# Editing a nanobody against a scytalone dehydratase-like protein

The target was a scytalone dehydratase-like domain-containing protein from the fungus Beauveria, possibly a single domain of it. Its binding site spanned helices, strands and loops, mixing hydrophobic side chains with polar ones.

Target sequence: MASDLLQAEPSLRRVTFMWSKAYDTKDWALLASICADEMWICYDKLNMGISSQKMPKEDFIAMLSSSHLLGNPKVSTQHFLGNALFEAVQTKESEIDVVCGEWQIMASHQRVLPDGEMKCWLSQGYLKHFYQRVGAEWKLYGIEPSIVLMNAQGVIEDIFVLQ

Starting nanobody: QVQLQESGGGLVQPGGSLRLSCAASGFTFNGFFMNWVRQAPEKGLEWVSAILQLFGLKYYKDSVKGRFTVSRDNAKNTLYLQMNSLKPEDAAQYYCAKSLDVDDVENAYRGQGTQVTVSS

In silico complex, binder last:
Amino acid sequence: MASDLLQAEPSLRRVTFMWSKAYDTKDWALLASICADEMWICYDKLNMGISSQKMPKEDFIAMLSSSHLLGNPKVSTQHFLGNALFEAVQTKESEIDVVCGEWQIMASHQRVLPDGEMKCWLSQGYLKHFYQRVGAEWKLYGIEPSIVLMNAQGVIEDIFVLQ
Amino acid sequence: QVQLQESGGGLVQPGGSLRLSCAASGFTFNGFFMNWVRQAPEKGLEWVSAILQLFGLKYYKDSVKGRFTVSRDNAKNTLYLQMNSLKPEDAAQYYCAKSLDVDDVENAYRGQGTQVTVSS
Repeated sequence: MASDLLQAEPSLRRVTFMWSKAYDTKDWALLASICADEMWICYDKLNMGISSQKMPKEDFIAMLSSSHLLGNPKVSTQHFLGNALFEAVQTKESEIDVVCGEWQIMASHQRVLPDGEMKCWLSQGYLKHFYQRVGAEWKLYGIEPSIVLMNAQGVIEDIFVLQ
Repeated sequence: QVQLQESGGGLVQPGGSLRLSCAASGFTFNGFFMNWVRQAPEKGLEWVSAILQLFGLKYYKDSVKGRFTVSRDNAKNTLYLQMNSLKPEDAAQYYCAKSLDVDDVENAYRGQGTQVTVSS
């Protein structure tokens, strides 16, 4: 029902905001609190030969929080969210069970290297978040990025280096 | 159940090449650091290379940069290490390892390994 989707939308927007804030503030407990127990990560739109996959949320968070990704204190990010459209994609027993939100997103990255040099990387595109109803709550269940301007400024390789 | 099976080792002359393979099952590569580590006789584990396919990020120990190339085949769920310009100091048992961080190789799940011998 369109009315049911409209009623869910504030909760869905809150989940995606908390996702971006968790990434940018490195709050992995916050991230765990808004994720479903099993995550669906889909990279098909990146054209990098990467298959979609399911993983426990603990593995997803451990990968992101590694010292070579977002866990590195010398890496700063802001995932800036734009407008979104929402579509019910699964119904269970006449209730919406899964929703897709397609967001405009701009992700800024900054890395301070050991010699003090600063590197930047800006990417822009669309991001699908999939939300699953879990009891009375909505949880982030799936992530599907679609990059339009992969390297609007800088390159990803300058941010996530070993040294 | 996670399983890693290394292969492709052997005996080569200095300056030769080998391509190691690591077949994986029980998990999907894309969201993990997949590593190559090696152990020479009476030495500890030494990290060699890693790949995080999610972002196309590849990492190499300085002593192998320009000689070794890590890659993967998504359809086969297989990790590769192309080793060129092999030196006697590269001789070791080579393992692939799944890890949550590149530096955490002692806690990584790894296979049984494949032997690389470099001699004239």

Residues are numbered sequentially along each chain, without an antibody numbering scheme. The structures, and whether each edit strengthened, weakened or preserved binding, were computed rather than measured. Each mutant was made from and compared with the reference, the best design so far, initially the starting nanobody.

## Mutant 1: Lys30 and Ser100

The binder bearing lysine in place of Asn30 and serine in place of Leu100 was predicted to underperform the reference. Asn30 had hydrogen-bonded to target Ser51 and Gln53, while Leu100 lay against target Ala62. The mutant could not be placed reliably, and either edit might have been responsible.

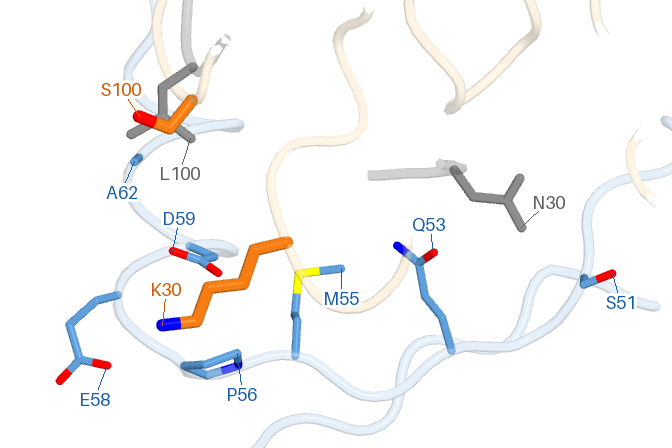
Lys30 and Ser100 overlaid on the earlier pose near target Ser51, Gln53 and Ala62, with old side chains gray, new ones orange and target residues blue. Throughout, dashed lines are the polar contacts of just the one model drawn; the text counts only contacts that most of the models share.

## Mutant 2: Glu55

With glutamate in place of Phe55, predicted affinity sank below the reference. The ring had rested against target Leu69 and Ile156. No dependable pose emerged, plausibly because burying a charge among hydrophobic side chains is costly.

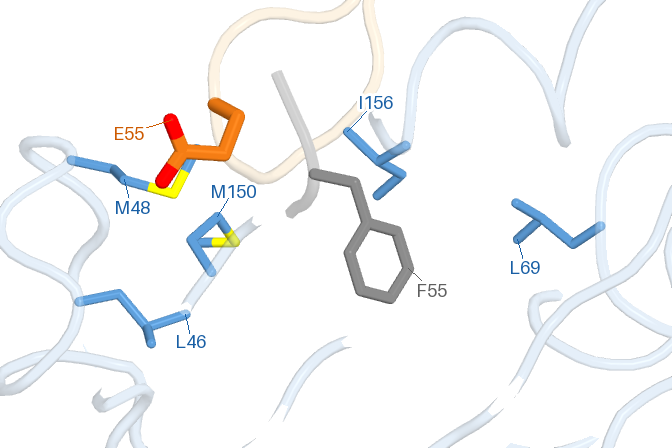
Glu55 overlaid on the earlier pose near target Leu69 and Ile156.

## Mutant 3: Asn31

Asparagine in place of Gly31 was predicted to render the binder less potent. Glycine had grazed target Gln53, Met55 and Met63. There may have been too little room for asparagine, although the mutant's placement was uncertain.

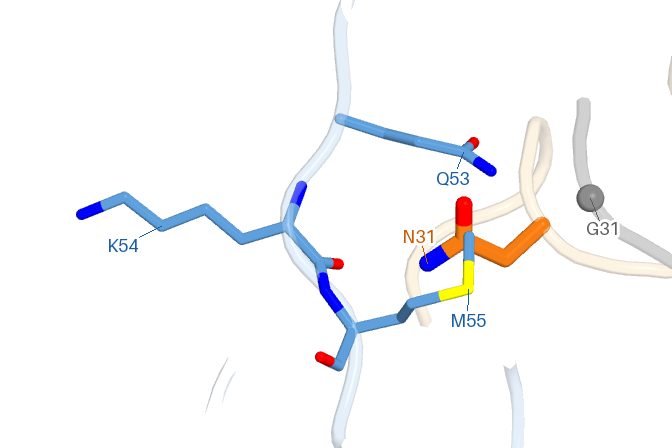
Asn31 overlaid on the earlier pose near target Gln53, Lys54 and Met55.

## Mutant 4: Ala59 and Ile101

The binder bearing alanine in place of Tyr59 and isoleucine in place of Asp101 underperformed the reference in the prediction. Tyr59 had hydrogen-bonded to the backbone of target Phe160, and Asp101 to target Ser67 and His68. Neither new side chain can form such bonds, which may explain why no convincing complex appeared.

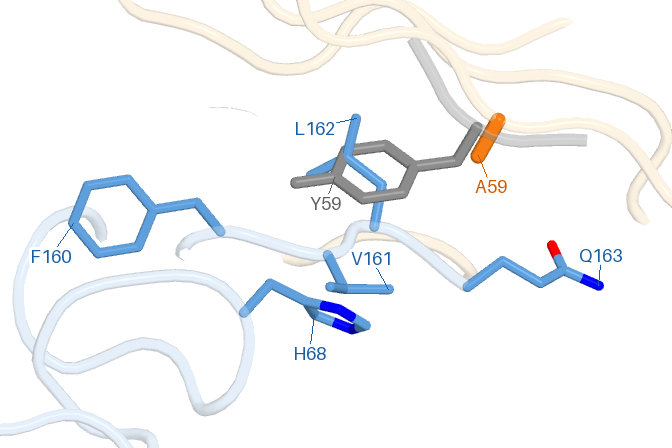
Alanine in place of Tyr59, near target Phe160, Val161 and Leu162.

## Mutant 5: His30 and Trp57

With histidine in place of Asn30 and tryptophan in place of Leu57, computed affinity fell below the reference. Asn30 had lain against target Ile50, and Leu57 against target Ile156 and Phe160. Either larger side chain might have crowded its neighbors, but there was no trustworthy pose to confirm this.

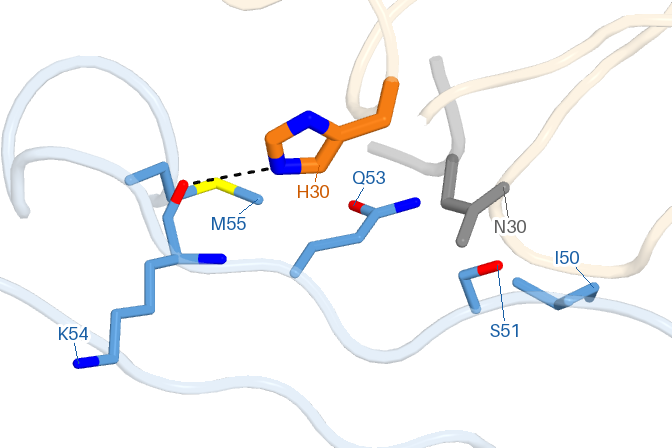
Histidine in place of Asn30, near target Ile50, Ser51 and Gln53.

## Mutant 6: Met57 and His100

Methionine in place of Leu57 and histidine in place of Leu100 left predicted potency about the same, and the reference stood. Met57 kept the contacts with target Ile156 and Phe160, as suits a similarly sized hydrophobic residue, and His100 still met target Ala62. Gains and losses elsewhere may have balanced out.

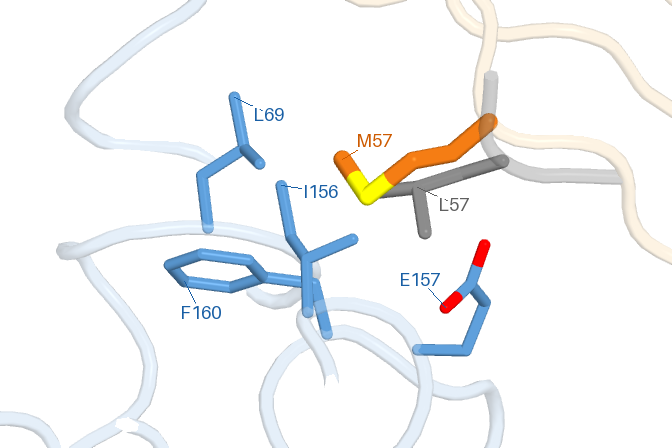
Methionine in place of Leu57, near target Ile156 and Phe160.

## Mutant 7: Thr30 and Leu59

The binder bearing threonine in place of Asn30 and leucine in place of Tyr59 was expected to underperform the reference. Its pose was unresolved. Both original residues had hydrogen-bonded to the target backbone, at Ser51 and Phe160 respectively, and losing either bond could have mattered.

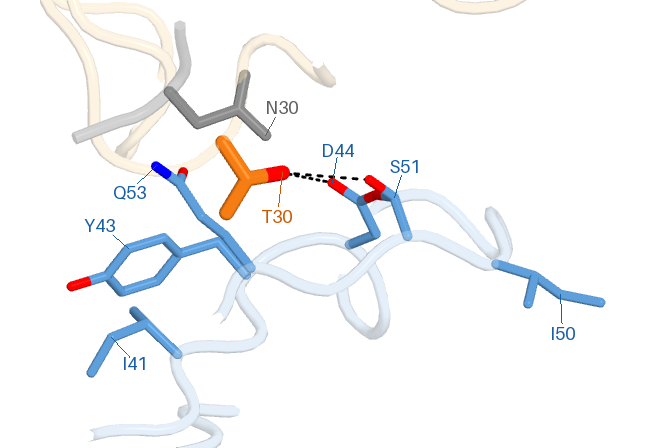
Threonine in place of Asn30, near target Ile50, Ser51 and Gln53.

## Mutant 8: Ile32 and Met52

With isoleucine in place of Phe32 and methionine in place of Leu52, predicted affinity rose, and this mutant became the reference. Phe32 had leaned on the target's charged Asp59, whereas Ile32 met target Met63, a more natural partner for a hydrocarbon. Met52 preserved the contact with target Leu69. The contributions of the two edits could not be separated.

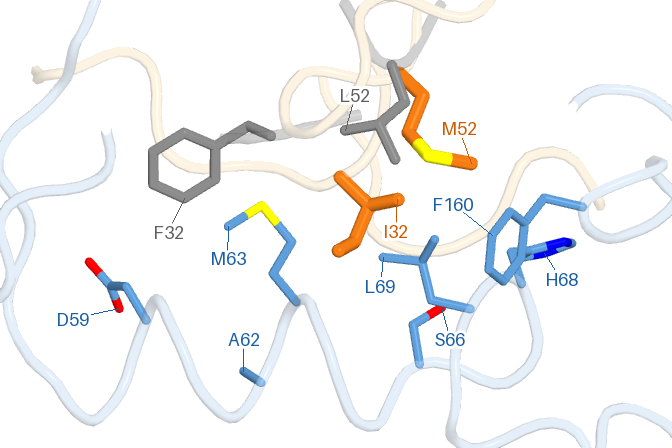
Ile32 and Met52 near target Asp59, Met63 and Leu69.

## Mutant 9: Phe32 and Gly99

Phenylalanine in place of Ile32 and glycine in place of Ser99 rendered the modelled binder neither more nor less potent, and neither was kept. Position 32 lost its hold on target Met63, while position 99 had no stable contact before or after. This hinted that Met52 mattered more than Ile32, though the glycine edit clouded the comparison.

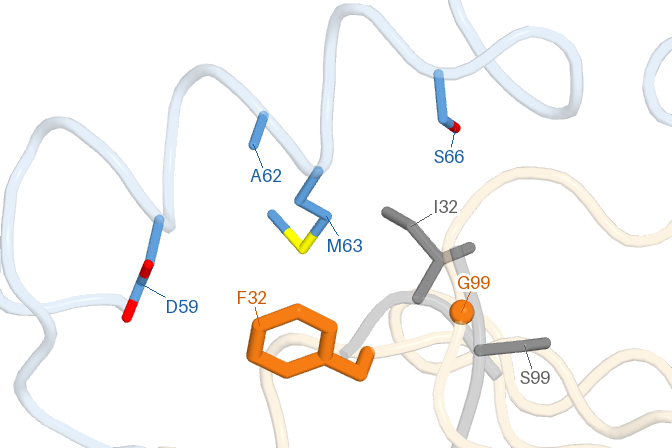
Phe32 and Gly99, shown with target Asp59, Ala62, Met63 and Ser66.

## Mutant 10: Met56

The binder bearing methionine in place of Gly56 was predicted to perform like the reference and was set aside. Methionine settled against target Ile50, which glycine had only skimmed, but the added hydrophobic contact brought no evident benefit.

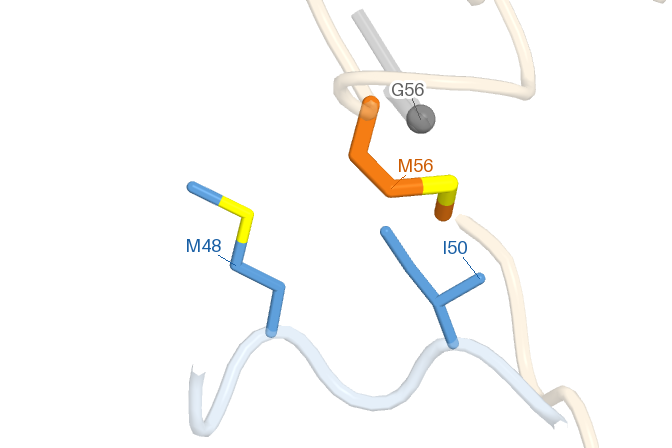
Methionine in place of Gly56, near target Met48 and Ile50.

## Mutant 11: Arg30 and Met57

With arginine in place of Asn30 and methionine in place of Leu57, predicted affinity sank far below the reference, and no reliable pose remained. Asn30 had by now only brushed target Asp59, while Leu57 still met target Ile156 and Phe160. Because Met57 had been tolerated in mutant 6, the long, charged arginine was the likelier cause.

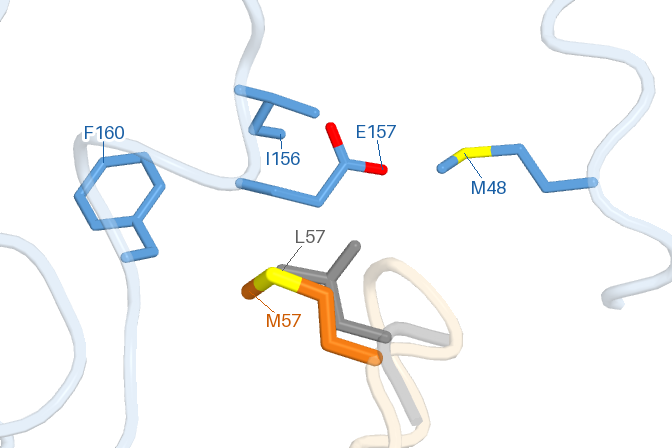
Methionine in place of Leu57, near target Ile156, Glu157 and Phe160.

## Mutant 12: Lys57 and Thr101

Lysine in place of Leu57 and threonine in place of Asp101 were predicted to render the binder far less potent. Its placement was uncertain. Lysine presumably brought a charge to the hydrophobic contact with target Ile156 and Phe160, and threonine may have forfeited aspartate's hydrogen bond to target His68.

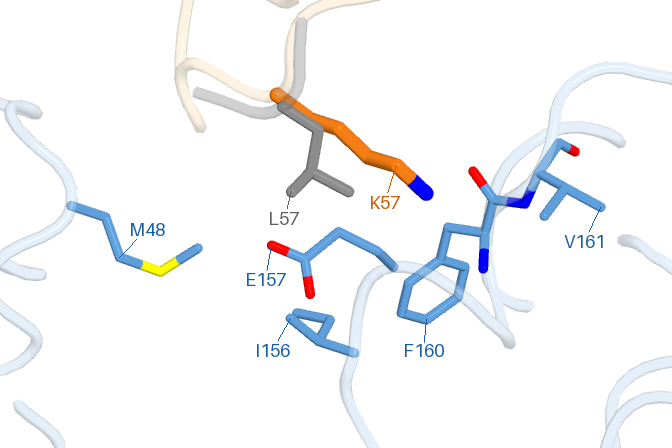
Lys57 overlaid on the earlier pose near target Ile156, Glu157 and Phe160.

## Mutant 13: Ala31

The binder bearing alanine in place of Gly31 outperformed the reference in the prediction and replaced it. Neither residue touched the target consistently, although binder Met52 gained a contact with target Phe160. Alanine restricts backbone motion, so it may have steadied the CDR1 loop without the bulk of asparagine.

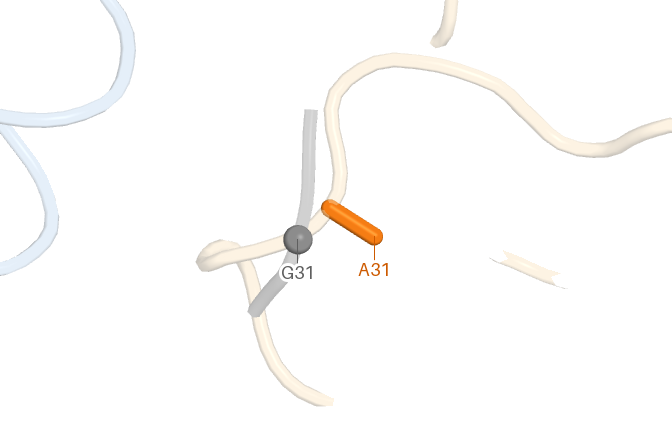
Alanine in place of Gly31, with no target residue close enough to be drawn.

## Mutant 14: Arg59 and Lys100

With arginine in place of Tyr59 and lysine in place of Leu100, computed affinity dropped below the reference. Arg59 reached target Glu157 but lacked tyrosine's bond to the backbone of target Phe160, while position 100 stayed marginal. The binder also shifted, separating its Trp47 from target Leu162 and its Met52 from target Phe160. New contacts elsewhere apparently did not compensate.

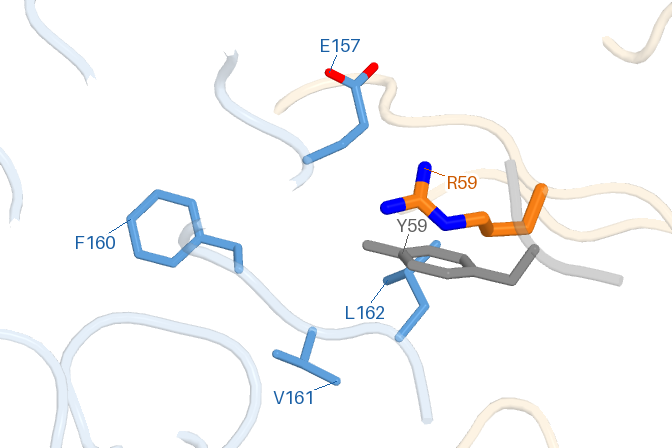
Arginine in place of Tyr59, near target Glu157, Phe160 and Leu162.

## Mutant 15: Trp27 and Trp57

Tryptophan in place of both Phe27 and Leu57 made predicted binding far weaker, leaving no credible pose. Phe27 had scarcely reached target Gln53, whereas Leu57 had nestled against target Ile156, Glu157 and Phe160. As in mutant 5, tryptophan may have been too large for position 57, but it was never tested alone.

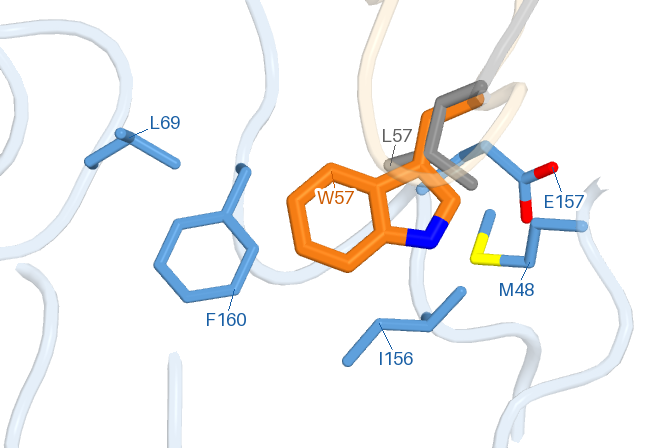
Tryptophan in place of Leu57, near target Ile156, Glu157 and Phe160.

## Mutant 16: Ala102

The binder bearing alanine in place of Val102 was predicted to underperform the reference. Alanine still touched target Leu162, but packing was lost between binder Asp101 and target His68, and between binder Met52 and target Phe160. Valine's branched side chain may have supported the surrounding interface.

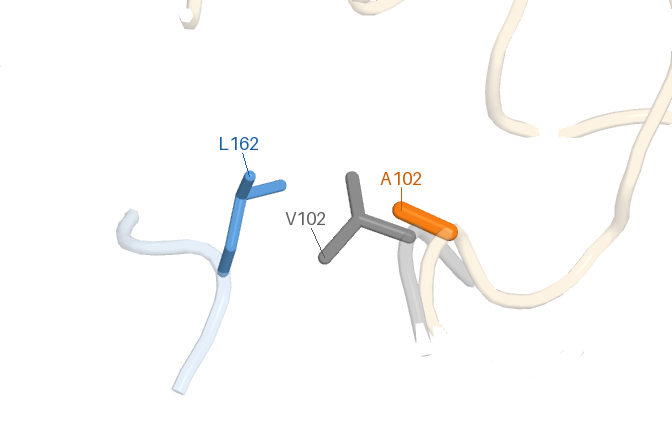
Alanine in place of Val102, near target Leu162.

## Mutant 17: Phe54 and Ala102

With phenylalanine in place of Leu54 and alanine in place of Val102, modelled affinity fell below the reference. The ring kept leucine's contacts with target Tyr43 and Met63 and added target Phe60, Leu64 and Leu69, while binder Phe55 lost target Tyr43. This broader packing did not rescue Ala102, which had been unfavorable alone.

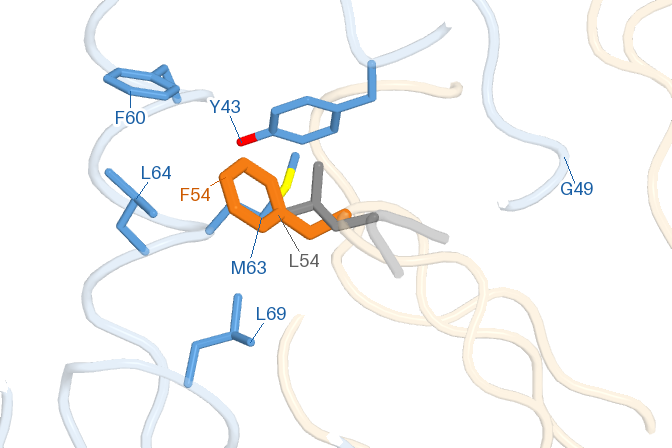
Phenylalanine in place of Leu54, near target Tyr43, Phe60, Met63 and Leu64.

## Mutant 18: Ser30 and Phe32

Serine in place of Asn30 and phenylalanine in place of Ile32 were predicted to render the binder more potent, and both were kept. Ser30 rested on target Gln53, whereas asparagine had only grazed target Asp59. Phe32 gave up isoleucine's contacts with target Met63 and Ser66.

The pose moved: binder Thr28 hydrogen-bonded to target Asp59, binder Gln53 met target Met63 and Leu69, and binder Asp101 released target His68. This rearrangement may explain the gain, which could not be assigned to either edit alone.

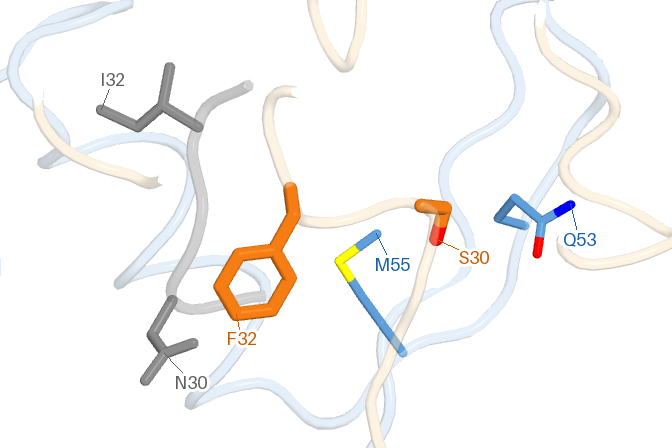
Ser30 and Phe32, shown with target Gln53 and Met55 and the old binder overlaid on the new pose.

## The final design and the target's preferences

Mutant 18 was the best design overall: QVQLQESGGGLVQPGGSLRLSCAASGFTFSAFFMNWVRQAPEKGLEWVSAIMQLFGLKYYKDSVKGRFTVSRDNAKNTLYLQMNSLKPEDAAQYYCAKSLDVDDVENAYRGQGTQVTVSS

It differed from the start by Ser30, Ala31 and Met52, with position 32 restored to phenylalanine. Its predicted binding was far better than the starting nanobody's, and its interface was modelled with moderate confidence.

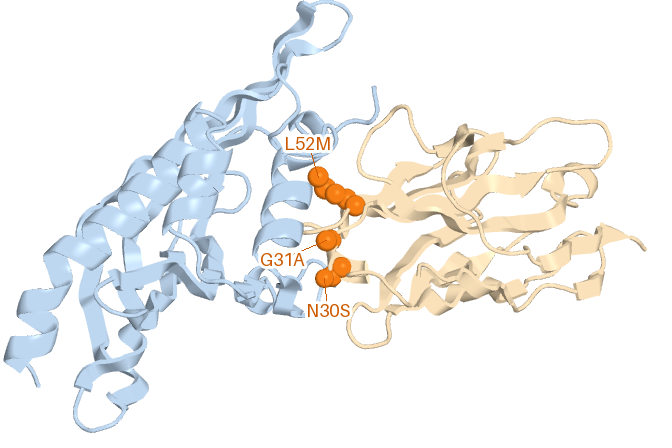
The final complex, with the target pale blue, the binder pale orange and side chains that differ from the start as orange spheres.

The predictions favored a hydrophobic CDR2, with Met52, Leu54, Phe55 and Leu57 covering target Tyr43, Met63, Leu69, Ile156 and Phe160. Beside it, they favored Tyr59, which both packed and hydrogen-bonded to the backbone of target Phe160. In CDR3, valine was preferred to alanine at 102, and the polar Asp101 remained bonded to target Ser67. In CDR1, the best design used small side chains at 30 and 31.

The predictions disfavored a negative charge at binder position 55 and asparagine at 31. Less certainly, because the edits came in pairs, they argued against large residues at 30, lysine or tryptophan at 57, and replacing Tyr59 or Asp101. Modest edits around the existing hydrophobic patch fared better than adding bulk to gain contacts.